Mutational analysis of a minibinder against a GGDEF domain-containing protein

The target is a GGDEF domain-containing protein from the Rhizobium/Agrobacterium group.

Target sequence: MKLFAYASLLVLLISHVDSVDAKSARDDLMEKIADVVAFARVCPALEMDTVSITTISIGQSIGKSNRDYDVIDAMANAREGAMRRGGDFWNACETGRRQYGPGGVALPGMLRER

Starting minibinder sequence: DEEEEELVEAIREAVEVVEILASAMIEAKGGELTEEEVEELSEAMIEAIRFVVKLQRILNGEPPDEDEEEEE

All structures and binding outcomes described here are computational predictions, not measurements.

The starting minibinder serves as the reference for the first design, which mutates R to A at position 50. This helix 2 arginine hydrogen-bonds to the target's N66 and G63 backbone. The mutation is predicted to impair binding. Alanine only grazes the target's Y69, and the lost hydrogen bonds probably outweigh small packing gains elsewhere.

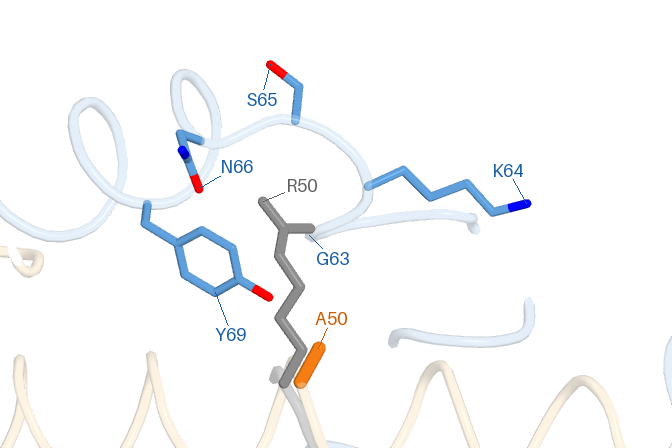
R to A at position 50 near target G63, N66 and Y69, with the old side chain gray, the new one orange and target residues blue. The close-ups each come from a single predicted structure, whose polar contacts are dashed; only those that persist from model to model count as bonds in the text.

The next design combines L to T at position 21, V to S at position 52 and K to M at position 54. In the reference, L21 rests on the target's T55, V52 on T50 and T54, and K54 on Y69 while hydrogen-bonding to N66. Affinity is expected to fall sharply. The smaller, polar T21 and S52 hardly reach their partners, and M54 keeps Y69 but loses the hydrogen bond. Any of these losses could contribute.

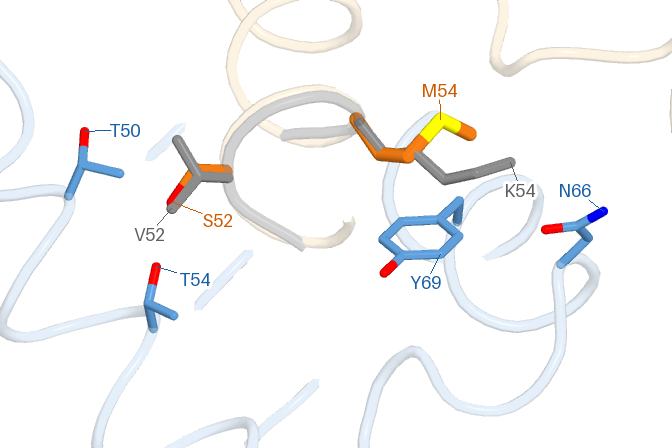
V to S at position 52 and K to M at position 54, with target T50, T54, N66 and Y69.

Mutating F to D at position 51 replaces a helix 2 ring that lies against the target's T54, S57, I62 and Y69. This is predicted to diminish binding greatly, and no reliable bound structure emerges. A small, charged carboxylate probably cannot fill the ring's space or tolerate burial there.

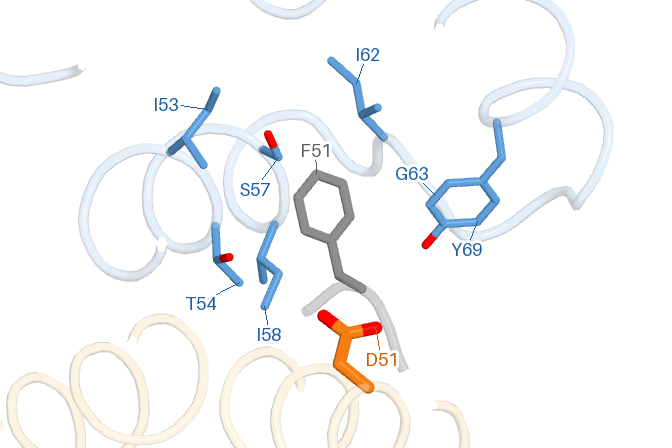
F to D at position 51, overlaid on the reference pose near target T54, S57, I62 and Y69.

Another design carries E to A at position 27, L to A at position 55 and L to H at position 59. E27 has no stable target contact, L55 sits against the target's M48 and I53, and L59 brushes V37, A40, R41 and M48. Together they are predicted to impair binding severely, leaving the binder's placement uncertain. Lost hydrophobic packing at position 55 is a plausible cause, though the mutations cannot be separated.

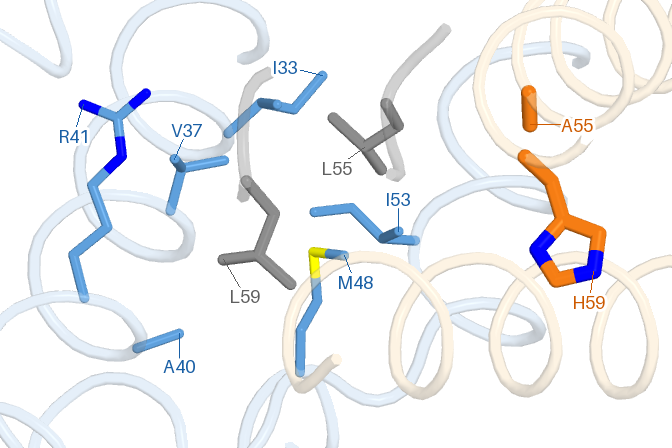
L to A at position 55 and L to H at position 59, overlaid on the reference pose near target V37, R41, M48 and I53.

Position 54 is then mutated alone, from K to Y, removing the lysine that engages the target's N66 and Y69. A large drop in affinity is expected, with no dependable model of the complex. A rigid ring may be unable to mimic a flexible, positively charged chain that both packs and donates a hydrogen bond.

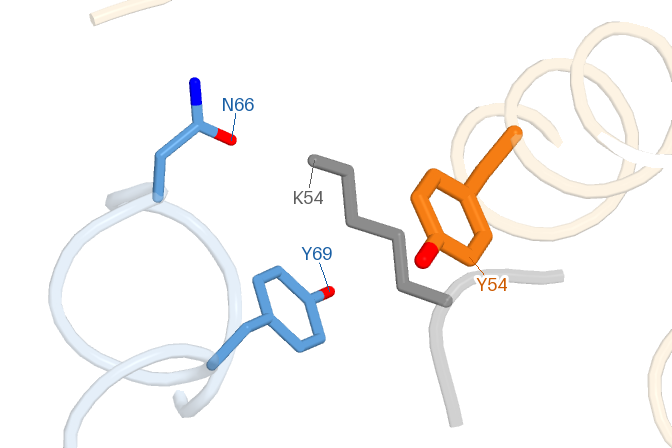
K to Y at position 54, overlaid on the reference pose beside target N66 and Y69.

F to Y at position 51 adds a hydroxyl to the ring lying among the target's T54, S57, I62 and Y69. The mutation is predicted to diminish binding drastically, and the binder finds no convincing placement. The site may lack room or a partner for the hydroxyl.

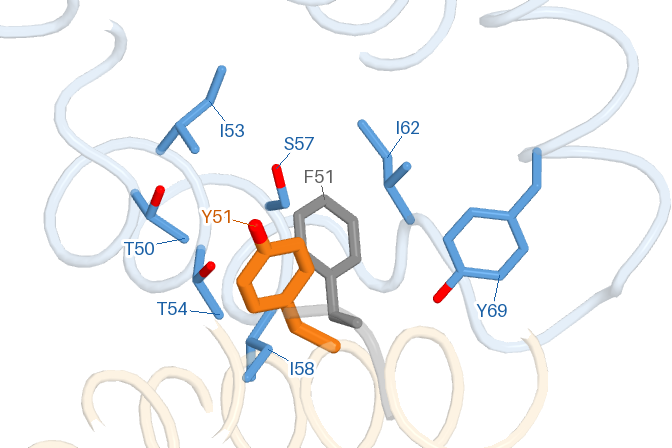
F to Y at position 51, overlaid on the reference pose near target T54, S57, I62 and Y69.

The following design joins E to A at position 27, F to Q at position 51 and G to Q at position 61. E27 lacks a stable contact, F51 occupies the site just described, and G61, in a loop, skims the target's R41. The combination is expected to reduce affinity greatly and yields no trustworthy complex. Losing F51 is the likeliest cause given the single mutations there, although the others may contribute.

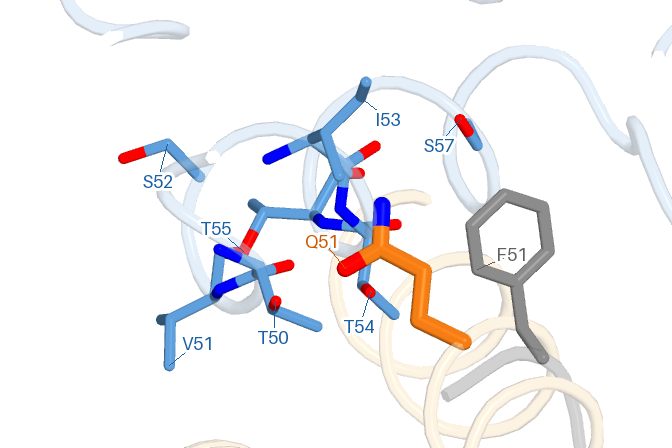
F to Q at position 51, overlaid on the reference pose near target I53, T54 and S57.

On helix 1, I to D at position 20 replaces a residue that only lightly touches the target's V51 and T55. Binding is predicted to be severely impaired, and the bound arrangement is unresolved. Such light contacts do not explain this. Aspartate may place a charge in nonpolar surroundings or destabilize the binder's helices.

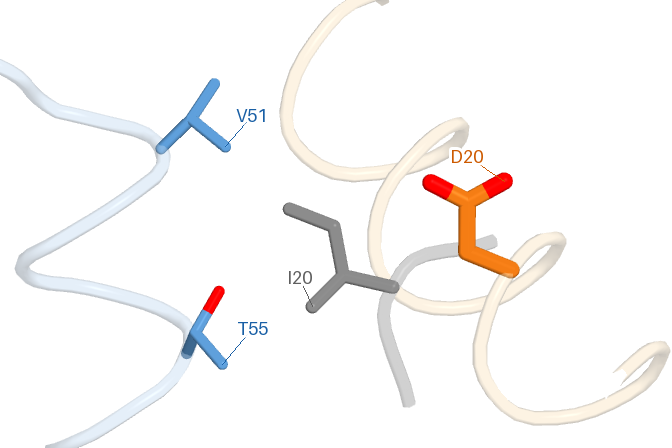
I to D at position 20, with target V51 and T55.

L to F at position 55 enlarges the side chain resting on the target's M48 and I53. This is predicted to diminish binding substantially. The ring reaches I33, V37, M48, Y69 and I72, but no longer packs against I53, and the binder's P64 loses the target's Y69. The extra bulk probably disturbs the fit, even as it touches more residues.

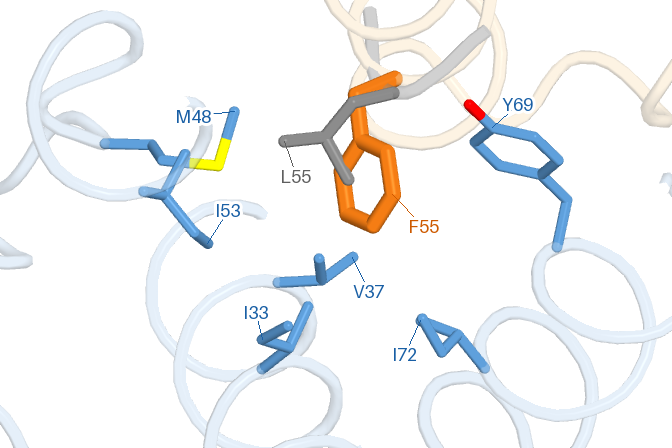
L to F at position 55, with target I33, V37, M48, I53, Y69 and I72.

L to Y at position 59 enlarges a side chain that just brushes the target's V37, A40, R41 and M48. The mutation is predicted to improve binding, and this design becomes the reference. Y59 lies against A40, R41 and M48 and hydrogen-bonds to R114, with a backbone hydrogen bond to R41. The binder's I58 also gains contact with the target's I72. Tyrosine seems to fill space that leucine leaves open, in a site that accommodates a polar tip.

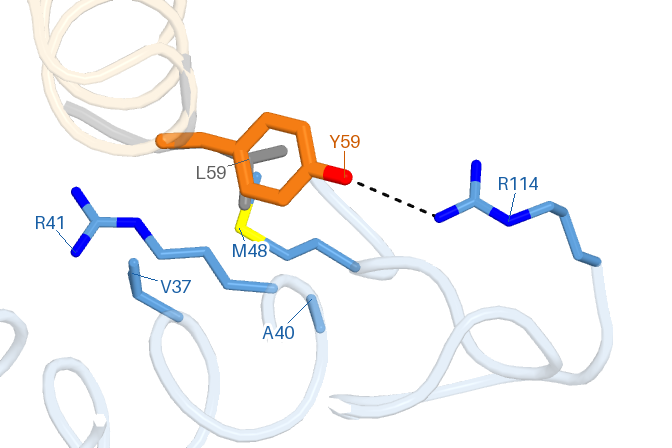
L to Y at position 59, with target V37, A40, R41, M48 and R114.

Onto this background come A to I at position 44, D to N at position 65 and E to D at position 70. A44 scarcely touches the target's I58, D65 lies near the like-charged target D70, and E70 has no stable contact. The set is expected to enhance affinity, and all three are carried into the new reference. I44 now packs against the target's I58, while N65 rests on N66 and hydrogen-bonds to its backbone and to the target's D70. Position 70 stays unengaged. Fuller packing and relief of charge repulsion are both plausible, but neither is isolated.

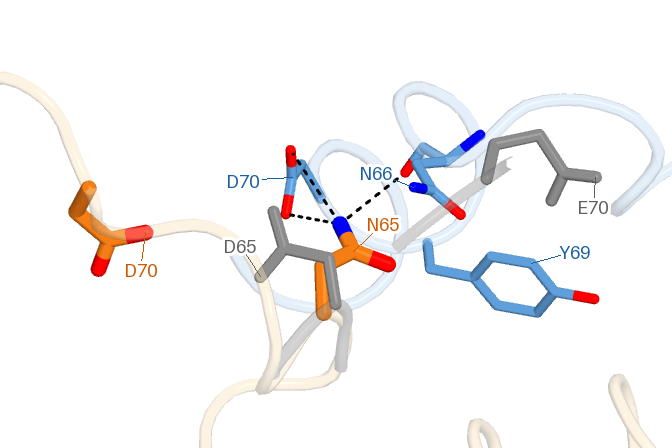
D to N at position 65 and E to D at position 70, with target N66, Y69 and D70.

D to G at position 67 alters a loop residue with no lasting target contact. Predicted binding is essentially unchanged, so the reference stands. Glycine makes no stable contact either, suggesting that this side chain matters little.

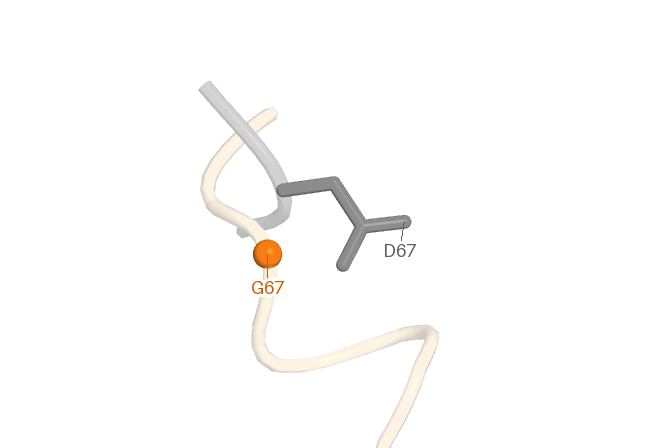
D to G at position 67, with no target residue close enough to draw.

E to R at position 68 reverses the charge of a loop residue that now only grazes the target's N66. Affinity is expected to stay about the same, and the mutation is not kept. Arginine finds no steady partner, probably because this stretch is peripheral to the interface.

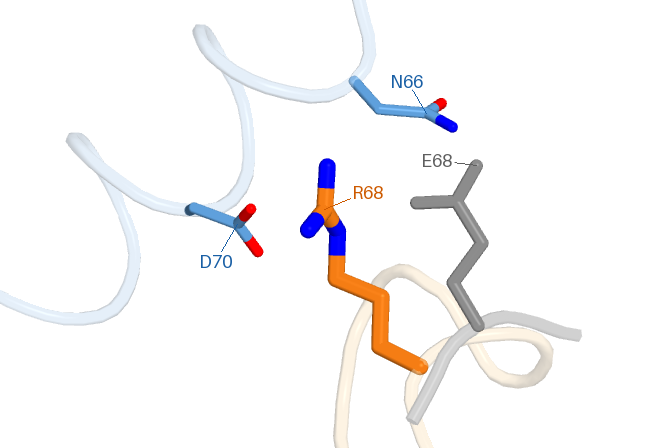
E to R at position 68, with target N66 and D70.

K to R at position 54 exchanges the lysine contacting the target's N66 and Y69 for another basic residue. Little change in binding is predicted, and the reference keeps lysine. Arginine preserves both the hydrogen bond and the packing, suggesting that either long, flexible donor suits a site where tyrosine does not.

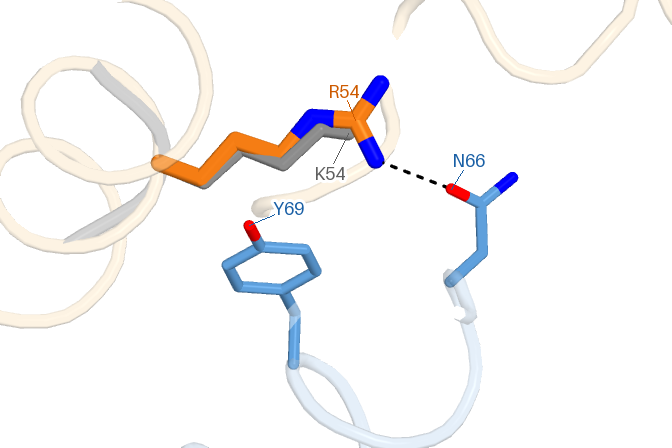
K to R at position 54, with target N66 and Y69.

F to L at position 51 replaces the ring, which in this reference contacts the target's I53 as well as T54, S57, I62 and Y69. The mutation is predicted to impair binding severely, with no credible bound structure. Hydrophobicity alone seems insufficient, and the ring's size and flat shape probably matter.

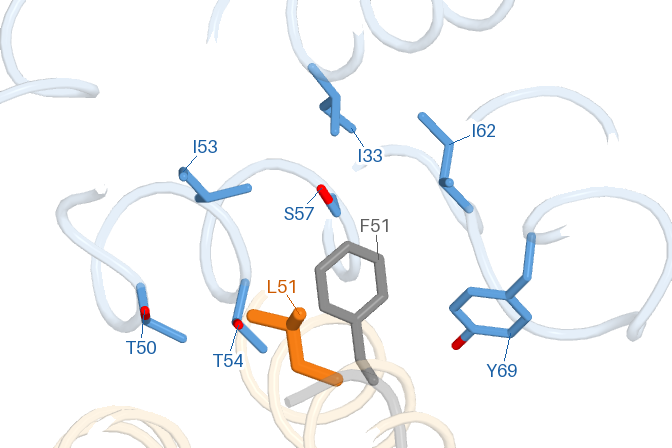
F to L at position 51, overlaid on the reference pose near target I53, T54, S57, I62 and Y69.

I to Q at position 58 changes a binder residue that packs against the target's Y69, I72 and D73 and makes a backbone hydrogen bond to R41. This is expected to reduce affinity sharply and leaves the complex poorly defined. Since glutamine could still make a backbone bond, the likely problem is losing the branched, nonpolar side chain.

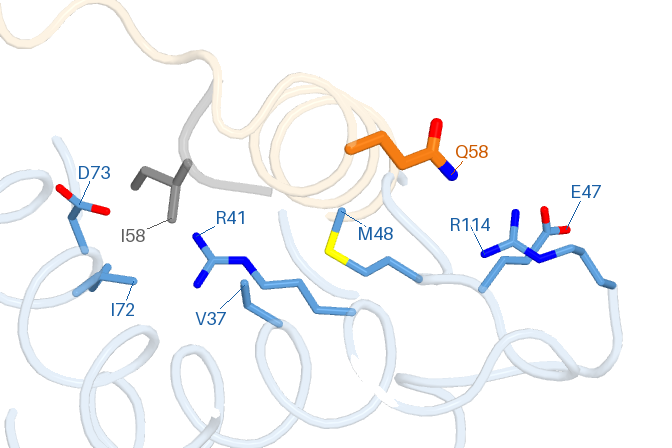
I to Q at position 58, overlaid on the reference pose near target R41, I72 and D73.

L to M at position 21 replaces the leucine resting on the target's T55. Binding is predicted to remain much the same, and leucine is retained. Methionine leans on the target's I58 instead, apparently trading one nonpolar contact for a comparable one.

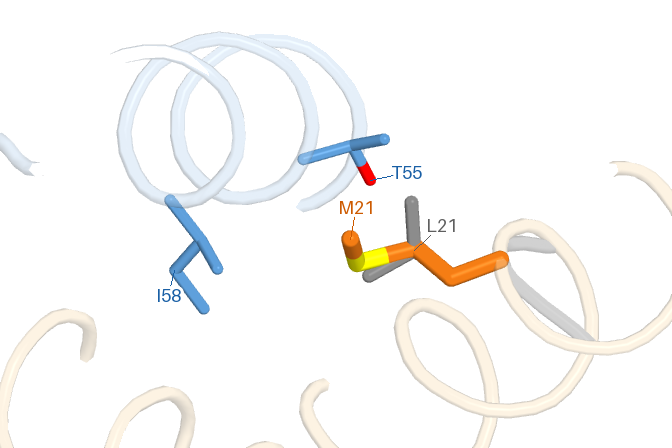
L to M at position 21, with target T55 and I58.

F to Y at position 51 is revisited on the current reference, where the ring touches the target's I53, T54, S57, I62 and Y69. Again it is predicted to diminish binding greatly, without a reliable placement. The gains elsewhere apparently cannot compensate for the hydroxyl.

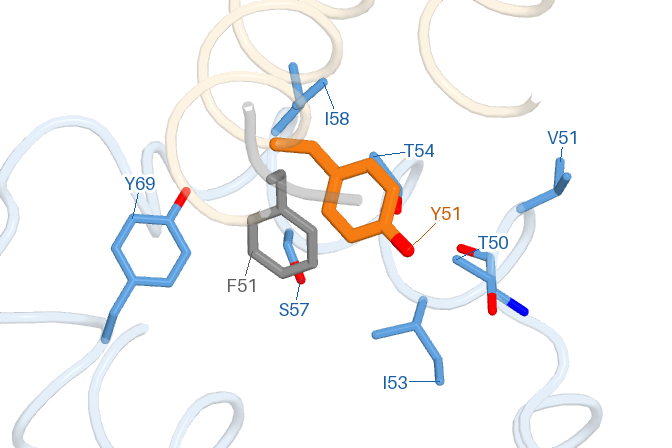
F to Y at position 51, overlaid on the current reference pose near target I53, T54, S57 and Y69.

The best design overall carries A to I at position 44, L to Y at position 59, D to N at position 65 and E to D at position 70. It is predicted to bind far better than the starting minibinder, with a confidently modelled interface.

Final sequence: DEEEEELVEAIREAVEVVEILASAMIEAKGGELTEEEVEELSEIMIEAIRFVVKLQRIYNGEPPNEDEEDEE

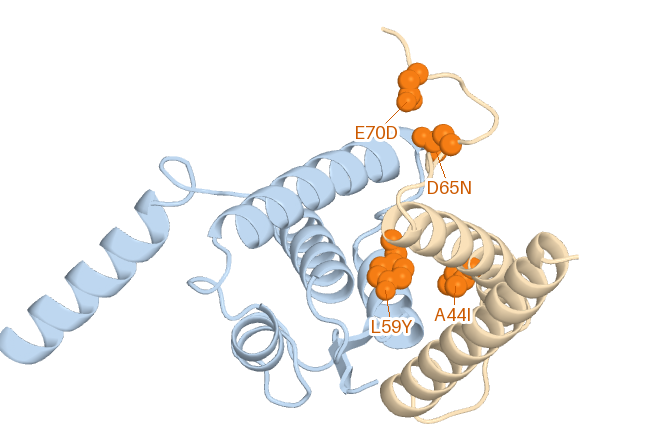
The final complex, with the target pale blue, the binder pale orange and side chains differing from the start as orange spheres.

The predictions favor a closely fitted hydrophobic face on the binder's helix 2. It consists of phenylalanine at position 51 against the target's I53, T54, S57, I62 and Y69, leucine at 55 against M48 and I53, and isoleucine at 58 against Y69, I72 and D73. Tyrosine at 59 extends this face over A40, R41 and M48, although its hydrogen bond to R114 does not persist in the final model. On helix 1, they favor isoleucine over aspartate at 20 and accept leucine or methionine at 21.

Around this core, the predictions favor lysine or arginine at 54 for the target's N66 and Y69 and, as part of a combined change, isoleucine at 44 and neutral asparagine at 65 beside the target's D70. Arginine at 50 is preferred to alanine in the starting design, though its hydrogen bonds are not evident in the final model. Loop positions 67 and 68 appear tolerant. The predictions disfavor every replacement tried for F51, aromatic rings at 54 or 55, and polar side chains at 20 or 58.